# Nanobody substitutions against an Amycolatopsis DUF397 protein

Target, a DUF397 domain-containing protein from Amycolatopsis: MTTSPPRFADHEFRKAARSEPKQNCVRVARRDGWVEVRDDKLQGRPEYATRALRLTEADFDDYQMAVREGRQQVGHSLETVRRDSDGMYVFRHRDVPSIELEFTFDEVNAFLDGVVKGEFDLSAYAAA

Starting nanobody, numbered sequentially along the chain: EVQLVESGGGLVQAGGSLRLSCVASGIDVGINLLAWYRQPPGNERDWVATIFEDYTNYADSVKGRFTVSRDNAKNTLYLQMNSLEPEDTATYYCWDYFTNIWGQGTLVTVSS

Here is the predicted structure of the unmutated complex.
């Protein structure tokens, strides 16, 4: 693993197969020990790259296991919480809480479907 | 408002069977990620099973004995518990991942 995240090319970002016909989705790239999470809705804006979540592959895989086991996300580096004021779901890194990505239920639902199906596992990226 | 209400707990002899229900309101059981947990007396809550659409997952201690399922028309989550053991004694809770809402729980006591 490198000591800093690589610069990911646009083609390295994947979305859940359930999200394929849609343009508003969670995007995930992973390589060299790092994962980057972006919001498809910000494409074409400077925030697309600067409002991105960056975490180690180990921390991302801990998050994915917690989802698959239906465990609470307390203490994980990647947090996903519902905001009561508008019902949006906020993704943030516990240690860098100033960066938040906001998603609807449908966007999160599609992302979690990808998680439980292994679509963001390292092996899914090896073919690229 | 989201509510989850568990029922079906009770006293059962070892080797017996029991089916728990979790009636949901304010969420759609058919599309939400839902789980069963249990809290043995004097212990922490332990994960039991997860259901998310066609995906299911089980704790090793209950695999082959417990089955999670749902009835979308009744907006209800089920836990079928077979071959019960005294170690299965606990208060059982259903939990919604998206809202982080718990039910009040239903007590299952398995006697030897």
């Amino acid at each position: 693993m490198t000591t800093s995240p690589p610069r990911f090319a646009d083609h390295e970002f994947r979305k859940a197969a359930r999200s394929e016909p849609k343009q508003n989705c969670v995007r995930v790239a992973r390589r060299d020990g790092w994962v980057e999470v972006r919001d498809d809705k910000l494409q074409g804006r400077p925030e697309y790259a600067t409002r991105a979540l960056r975490l180690t592959e180990a921390d991302f895989d801990d998050y994915q296991m917690a989802v698959r086991e239906g465990r609470q996300q307390v203490g994980h580096s990647l947090e996903t919480v519902r905001r009561d004021s508008d019902g949006m779901y906020v993704f943030r890194h516990r240690d860098v809480p100033s960066i938040e990505l906001e998603f609807t239920f449908d966007e999160v639902n599609a992302f979690l479907d990808g998680v439980v199906k292994g679509e963001f596992d390292l092996s899914a990226y090896a073919a690229a | 408002e989201v509510q989850l209400v568990e029922s079906g707990g009770g006293l059962v002899q070892a080797g017996g069977s029991l089916r728990l229900s979790c009636v949901a309101s304010g969420i759609d059981v058919g599309i939400n990620l839902l789980a069963w947990y249990r809290q043995p007396p004097g212990n922490e809550r332990d994960w039991v099973a997860t259901i998310f659409e066609d995906y299911t997952n089980y704790a090793d201690s209950v695999k082959g004995r417990f089955t999670v399922s749902r009835d979308n028309a009744k907006n209800t989550l089920y836990l079928q518990m077979n071959s019960l053991e005294p170690e299965d004694t606990a208060t059982y809770y259903c939990w919604d991942y998206f809202t982080n809402i718990w039910g009040q729980g239903t007590l299952v006591t398995v006697s030897s």

All structures and binding effects here come from computational prediction, not from experiment.

## 1. Positions 52 and 95

This mutant has tyrosine in place of Phe52 and methionine in place of Trp95. Phe52, in CDR2, lies against target helix residues Asn109, Leu112, Asp113 and Val116; Trp95, in CDR3, covers target loop residues Gly70 and Gln72.

The predicted effect is strongly negative. No reliable binding pose emerges, so neither substitution can be singled out.

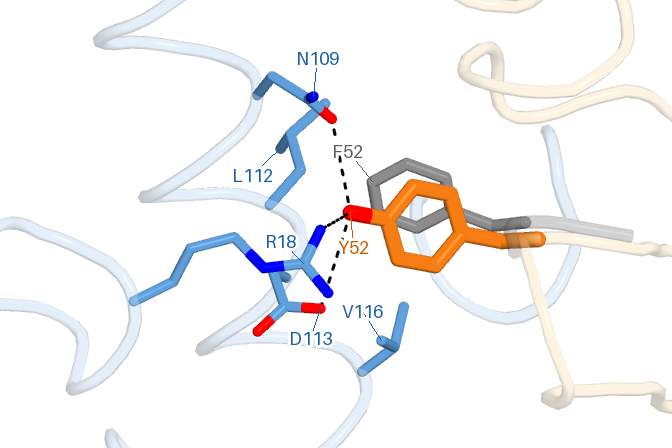
Tyrosine in place of Phe52 near target Asn109, Leu112, Asp113 and Val116, with the old side chain gray, the new orange and the target blue. Throughout, dashed lines are the polar contacts of just the one model drawn; a bond that most other predictions lack is treated as absent in the text.

## 2. Positions 98 and 99

CDR3 receives leucine in place of Phe98 and asparagine in place of Thr99. Phe98 contacts target Tyr89, Phe105, Val108, Asn109 and Leu112, while Thr99 only grazes target Arg82.

Predicted affinity is higher, and this mutant becomes the current lead. Leu98 keeps the hydrophobic contacts, and Asn99 hydrogen-bonds to Arg82 and Tyr89. The longer amide may help by reaching these strand residues, though its contribution is not isolated.

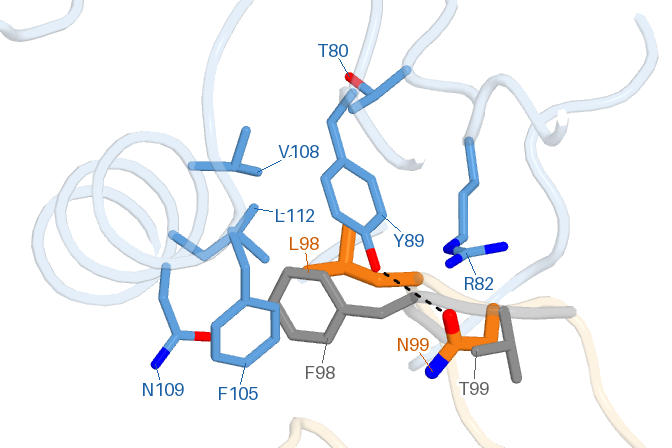
Leucine in place of Phe98 and asparagine in place of Thr99, with target Arg82, Tyr89, Phe105 and Leu112.

## 3. Positions 55 and 99

The substitutions are aspartate in place of Tyr55 and serine in place of Asn99. Tyr55, in CDR2, rests on target Arg68 and Val116 and hydrogen-bonds to the Arg68 backbone; Asn99 bonds to target Arg82 and Tyr89.

The pair is predicted to be severely damaging, leaving no credible pose. A short, charged aspartate probably cannot cover the surface a ring does, but serine may contribute too.

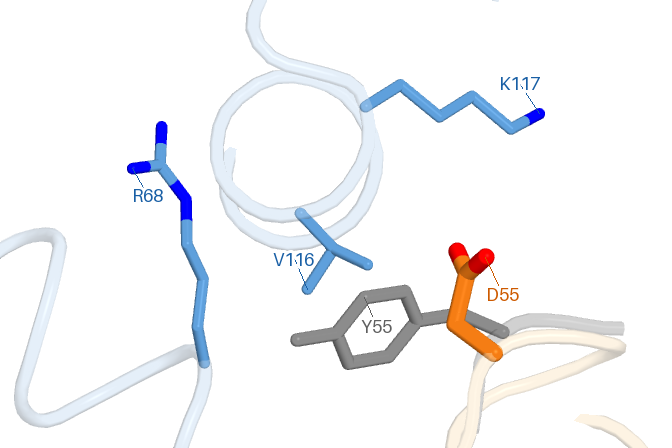
Aspartate in place of Tyr55, with target Arg68, Val116 and Lys117.

## 4. Positions 97 and 100

Here CDR3 carries leucine in place of Tyr97 and aspartate in place of Asn100. Tyr97 contacts target Val67, Gly70, Gln73 and Leu112, and Asn100 hydrogen-bonds to target Gln72.

This mutant is less likely to bind, by the model. Asp100 preserves the bond, whereas Leu97 merely brushes target Arg71 and Leu112, suggesting that lost packing is the cost.

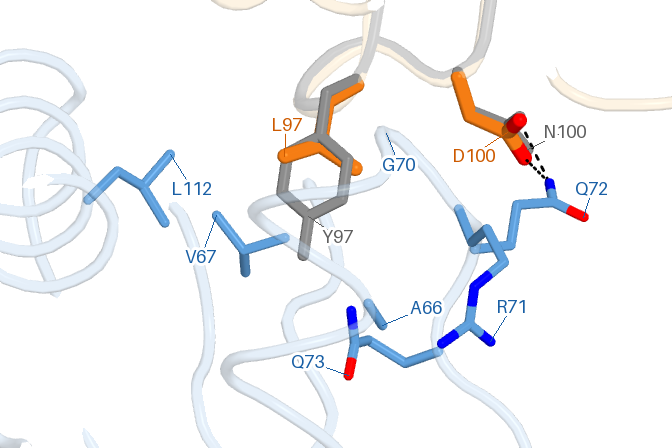
Leucine in place of Tyr97 and aspartate in place of Asn100, with target Val67, Gly70, Gln72 and Leu112.

## 5. Positions 52 and 57

Tyrosine in place of Phe52 is paired with serine in place of Asn57. Phe52 sits on the target's Asn109–Val116 helical stretch, and Asn57, also in CDR2, bonds to the target's Arg68 backbone.

The combination is computed to be highly unfavorable. Tyr52 hydrogen-bonds to target Arg18 and Asp113 but leaves Asn109 and Leu112, and Ser57 scarcely reaches Arg68. Binder Ile31 loses its hold on target Phe105 and Asn109, although Leu98 gains contact with Asn109. The hydroxyl may pull the ring from its seat.

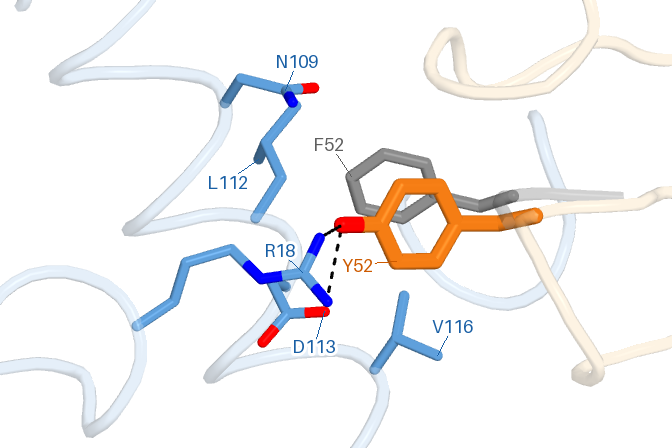
Tyrosine in place of Phe52, with target Arg18, Asn109, Leu112 and Asp113.

## 6. Positions 52 and 53

Tyrosine in place of Phe52, the ring against target Leu112 and Val116, now accompanies asparagine in place of Glu53, which forms a salt bridge with target Arg18.

Predicted affinity is much lower. Tyr52 retains the packing and adds hydrogen bonds to target Asn109 and Asp113, while Asn53 trades the salt bridge for a bond to Asp113. These contacts do not explain the drop. Tyrosine is common to several poor mutants, though never tested alone.

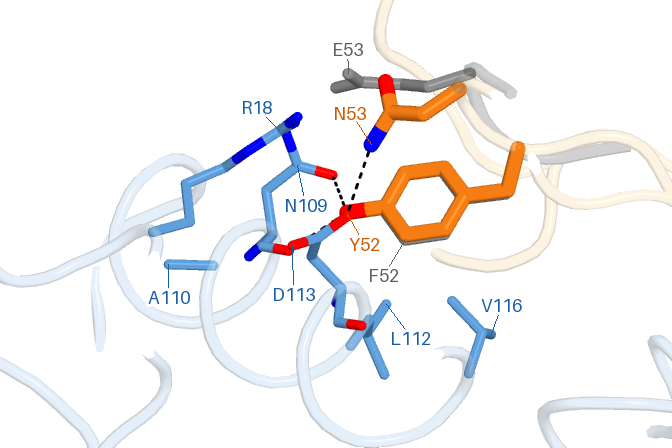
Tyrosine in place of Phe52 and asparagine in place of Glu53, with target Arg18, Asn109 and Asp113.

## 7. Positions 32 and 98

This mutant has glycine in place of Asn32, a CDR1 residue touching target Phe105, and phenylalanine in place of Leu98, which contacts target Tyr89, Phe105, Val108 and Leu112.

A large negative effect is predicted. Phe98 keeps those partners, but Gly32 makes no stable contact, and binder Trp95, Tyr97 and Asn99 lose contacts with target Arg71, Val67 and Tyr89, respectively. Glycine's flexibility may unsettle the neighboring loops.

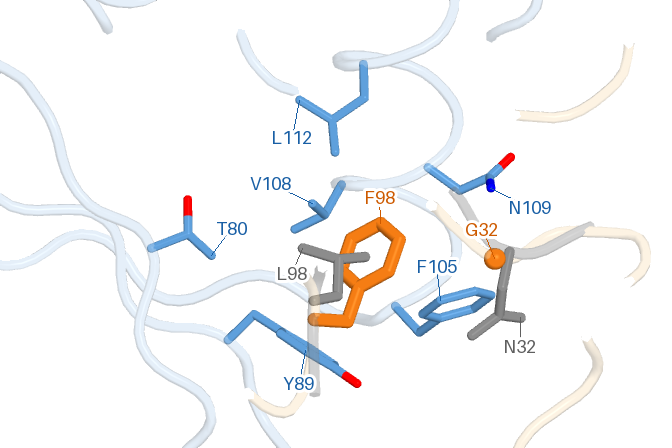
Glycine in place of Asn32 and phenylalanine in place of Leu98, with target Tyr89, Phe105 and Val108.

## 8. Position 100

The only substitution is aspartate in place of Asn100, which hydrogen-bonds to target Gln72.

It is predicted to be tolerated, without displacing the current lead. The similarly sized Asp100 keeps the bond, pointing to Leu97 as the liability in mutant 4.

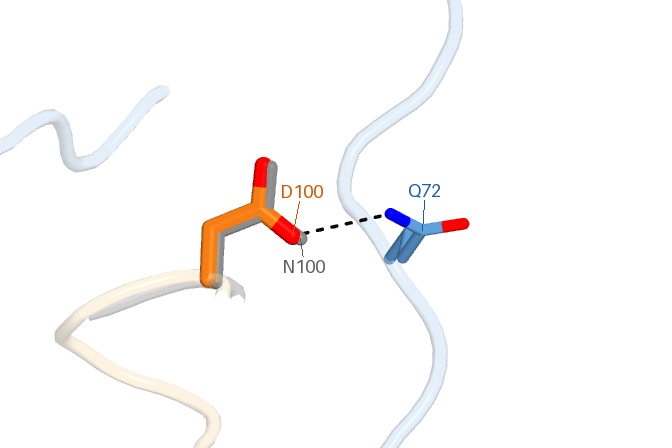
Aspartate in place of Asn100, with target Gln72.

## 9. Position 53

Arginine in place of Glu53 reverses the charge of the CDR2 residue paired with target Arg18.

The change is predicted to be advantageous, making this the current lead. Arg53 forms a salt bridge with target Asp113, hydrogen-bonds to Asn109 and lies against Arg18 despite their like charges. Glu53 sits near Asp113 in the starting design, so relief of that repulsion may also matter.

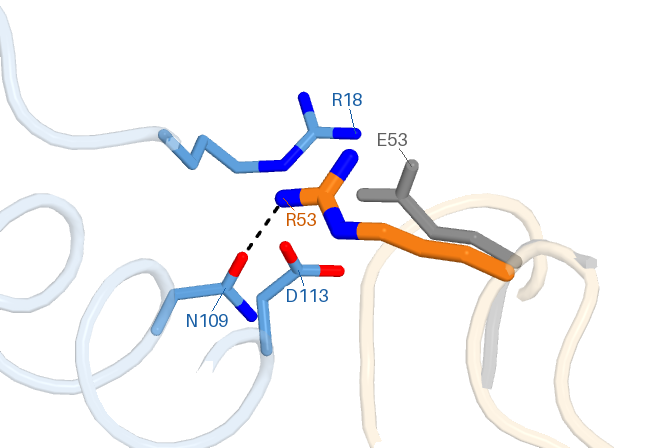
Arginine in place of Glu53, with target Arg18, Asn109 and Asp113.

## 10. Position 97

Next comes valine in place of Tyr97, whose ring touches target Val67 and Leu112 in the current lead.

Predicted affinity is essentially unchanged, and the lead stays. Val97 settles against target Gly70, while binder Leu98 loses contact with target Phe105. Reaching Gly70, which Leu97 does not, may compensate for the missing ring.

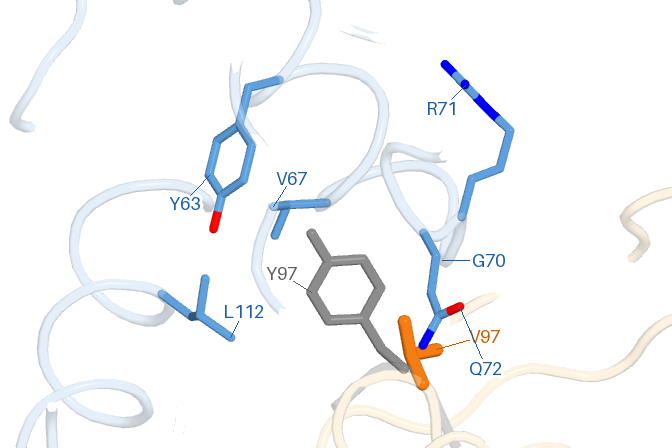
Valine in place of Tyr97, with target Val67, Gly70 and Leu112.

## 11. Positions 57 and 98

The substitutions are methionine in place of Asn57, which bonds to the target's Arg68 backbone, and isoleucine in place of Leu98, in the target's hydrophobic patch around Phe105.

The computed effect is neutral, and neither is kept. Met57 lies along target Arg68 and Glu69, perhaps offsetting the lost bond. Ile98 holds target Tyr89, Phe105 and Val108 but not Leu112.

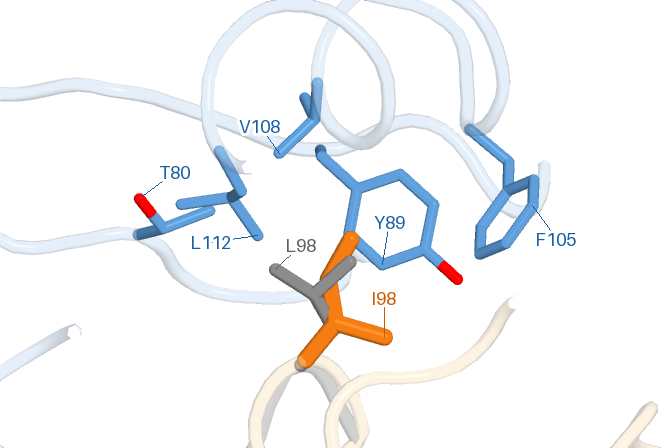
Isoleucine in place of Leu98, with target Tyr89, Phe105, Val108 and Leu112.

## 12. Positions 33 and 52

This mutant combines glycine in place of Leu33, a CDR1 residue skimming target Val67 and Leu112, with methionine in place of Phe52 on the target's Asn109–Val116 stretch.

It is far less likely to bind, by the model, and has no dependable pose. Losing the flat ring, loosening CDR1, or both could be responsible.

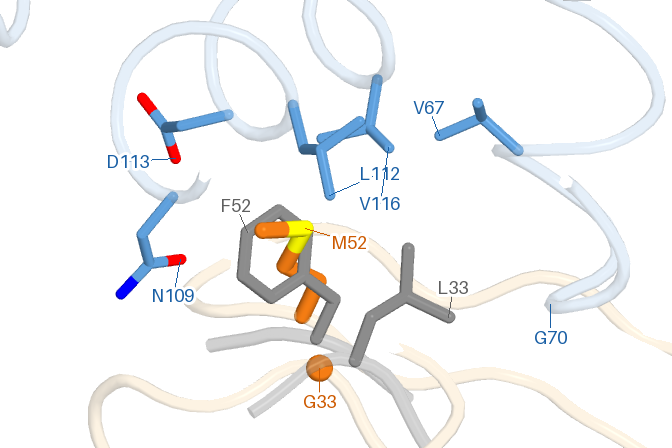
Glycine in place of Leu33 and methionine in place of Phe52, with target Val67, Leu112 and Val116.

## 13. Positions 97 and 100

CDR3 takes lysine in place of Tyr97 and arginine in place of Asn100. Tyr97 meets target Val67 and Leu112; Asn100 now only skims target Gln72.

Both together are predicted to be tolerated, and the current lead stands. Lys97 lies on target Val67 and Gly70 and bonds to the Arg71 backbone, while binder Trp95 gains a bond to the Gly70 backbone. Arg100 hardly touches target Val81. Lysine's hydrocarbon stem plausibly stands in for the ring.

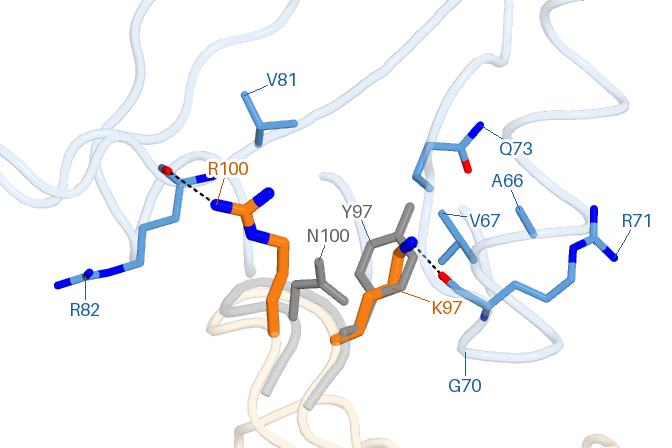
Lysine in place of Tyr97 and arginine in place of Asn100, with target Val67, Gly70, Arg71 and Val81.

## 14. Positions 98 and 99

Phenylalanine in place of Leu98 comes with glutamate in place of Asn99. The old residues contact the target's Phe105 patch and its Arg82 and Tyr89, respectively.

Predicted affinity holds level, so neither is adopted. Phe98 fills the patch, reaches target Asn109 and bonds to Tyr89 through its backbone; Glu99 forms a salt bridge with Arg82. Phenylalanine evidently can fit, which casts suspicion on Gly32 in mutant 7.

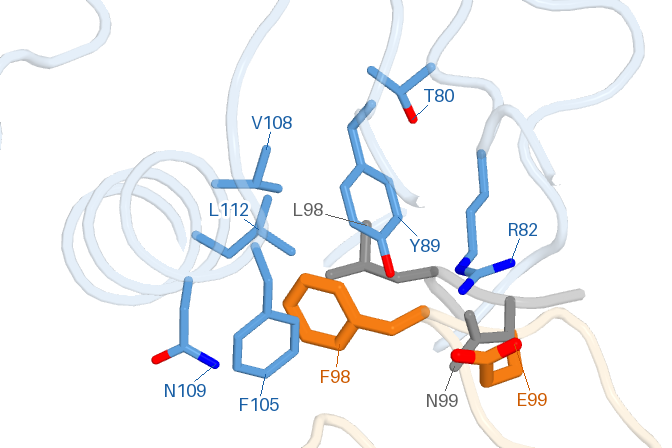
Phenylalanine in place of Leu98 and glutamate in place of Asn99, with target Arg82, Tyr89 and Phe105.

## 15. Positions 53 and 99

This mutant has alanine in place of Arg53, which engages target Arg18, Asn109 and Asp113, and leucine in place of Asn99, which bonds to target Arg82 and Tyr89.

The predicted effect is negligible, and the current lead remains. Ala53 has no lasting contact, and Leu99 simply rests on Arg82. Binder Ile31 leaves target Phe105, while Leu98 gains Asn109 contact and a backbone bond to Tyr89. The lost polar contacts seem replaceable, so Arg53's benefit may lie partly in removing glutamate.

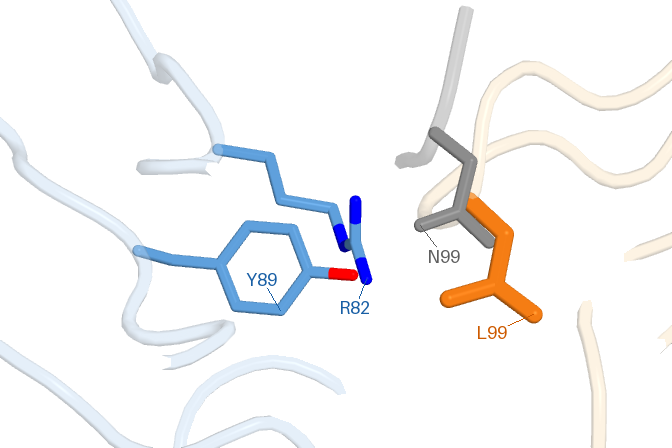
Leucine in place of Asn99, with target Arg82 and Tyr89.

## 16. Positions 33 and 97

The substitutions are glutamate in place of Leu33 and phenylalanine in place of Tyr97. Both old residues meet target Val67 and Leu112, Leu33 only lightly.

The pair is computed to be favorable and becomes the current lead. Glu33 rests against Val67, Phe97 spreads over target Ala66, Val67, Gly70, Gln73 and Leu112, and binder Leu98 gains contact with target Thr80. Dropping the hydroxyl may let the ring nestle closer, although neither substitution is tested alone.

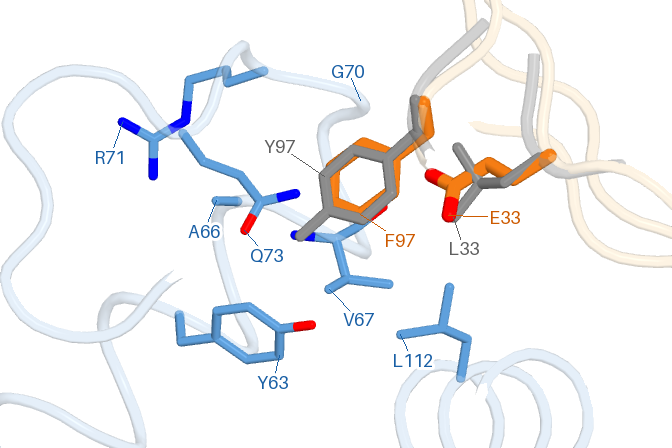
Glutamate in place of Leu33 and phenylalanine in place of Tyr97, with target Ala66, Val67, Gly70 and Leu112.

## The final design and what the target favors

Mutant 16 is the best overall, carrying Glu33, Arg53, Phe97, Leu98 and Asn99. Its modelled interface is confident, and its predicted affinity is far higher than the starting nanobody's.

Final sequence: EVQLVESGGGLVQAGGSLRLSCVASGIDVGINELAWYRQPPGNERDWVATIFRDYTNYADSVKGRFTVSRDNAKNTLYLQMNSLEPEDTATYYCWDFLNNIWGQGTLVTVSS

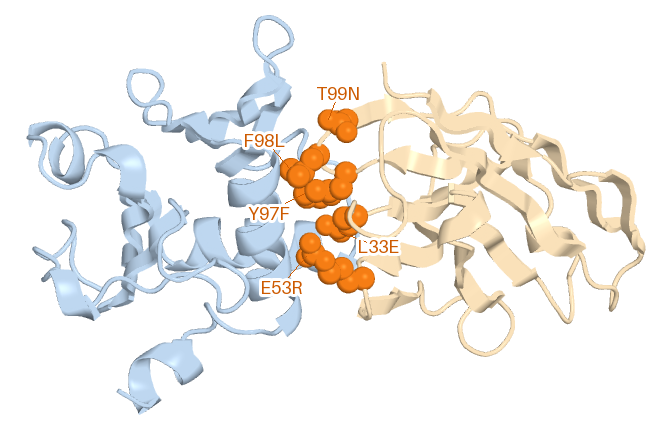
The final complex, with the target pale blue, the binder pale orange and side chains that differ from the start as orange spheres.

The predictions favor hydrophobic coverage of the target's helices: phenylalanine at binder position 52 against Leu112 and Val116, and leucine, isoleucine or phenylalanine at 98 against Tyr89, Phe105 and Val108. Position 97 does best with phenylalanine, alongside Glu33, and tolerates valine or lysine.

Around this core, they favor arginine over glutamate at binder position 53, near target Asp113, and a side chain at 99 that reaches target Arg82. Position 100 is permissive. Binder Tyr55, Asn57 and Thr50, with framework Tyr37 and Trp47, hydrogen-bond to the target backbone between Arg68 and Gln72, while Trp95 covers that region's loop.

The predictions disfavor leucine at binder position 97. They also argue against replacing Phe52, Tyr55 or Trp95, or putting glycine at 32 or 33, though all of these warnings rest on paired substitutions.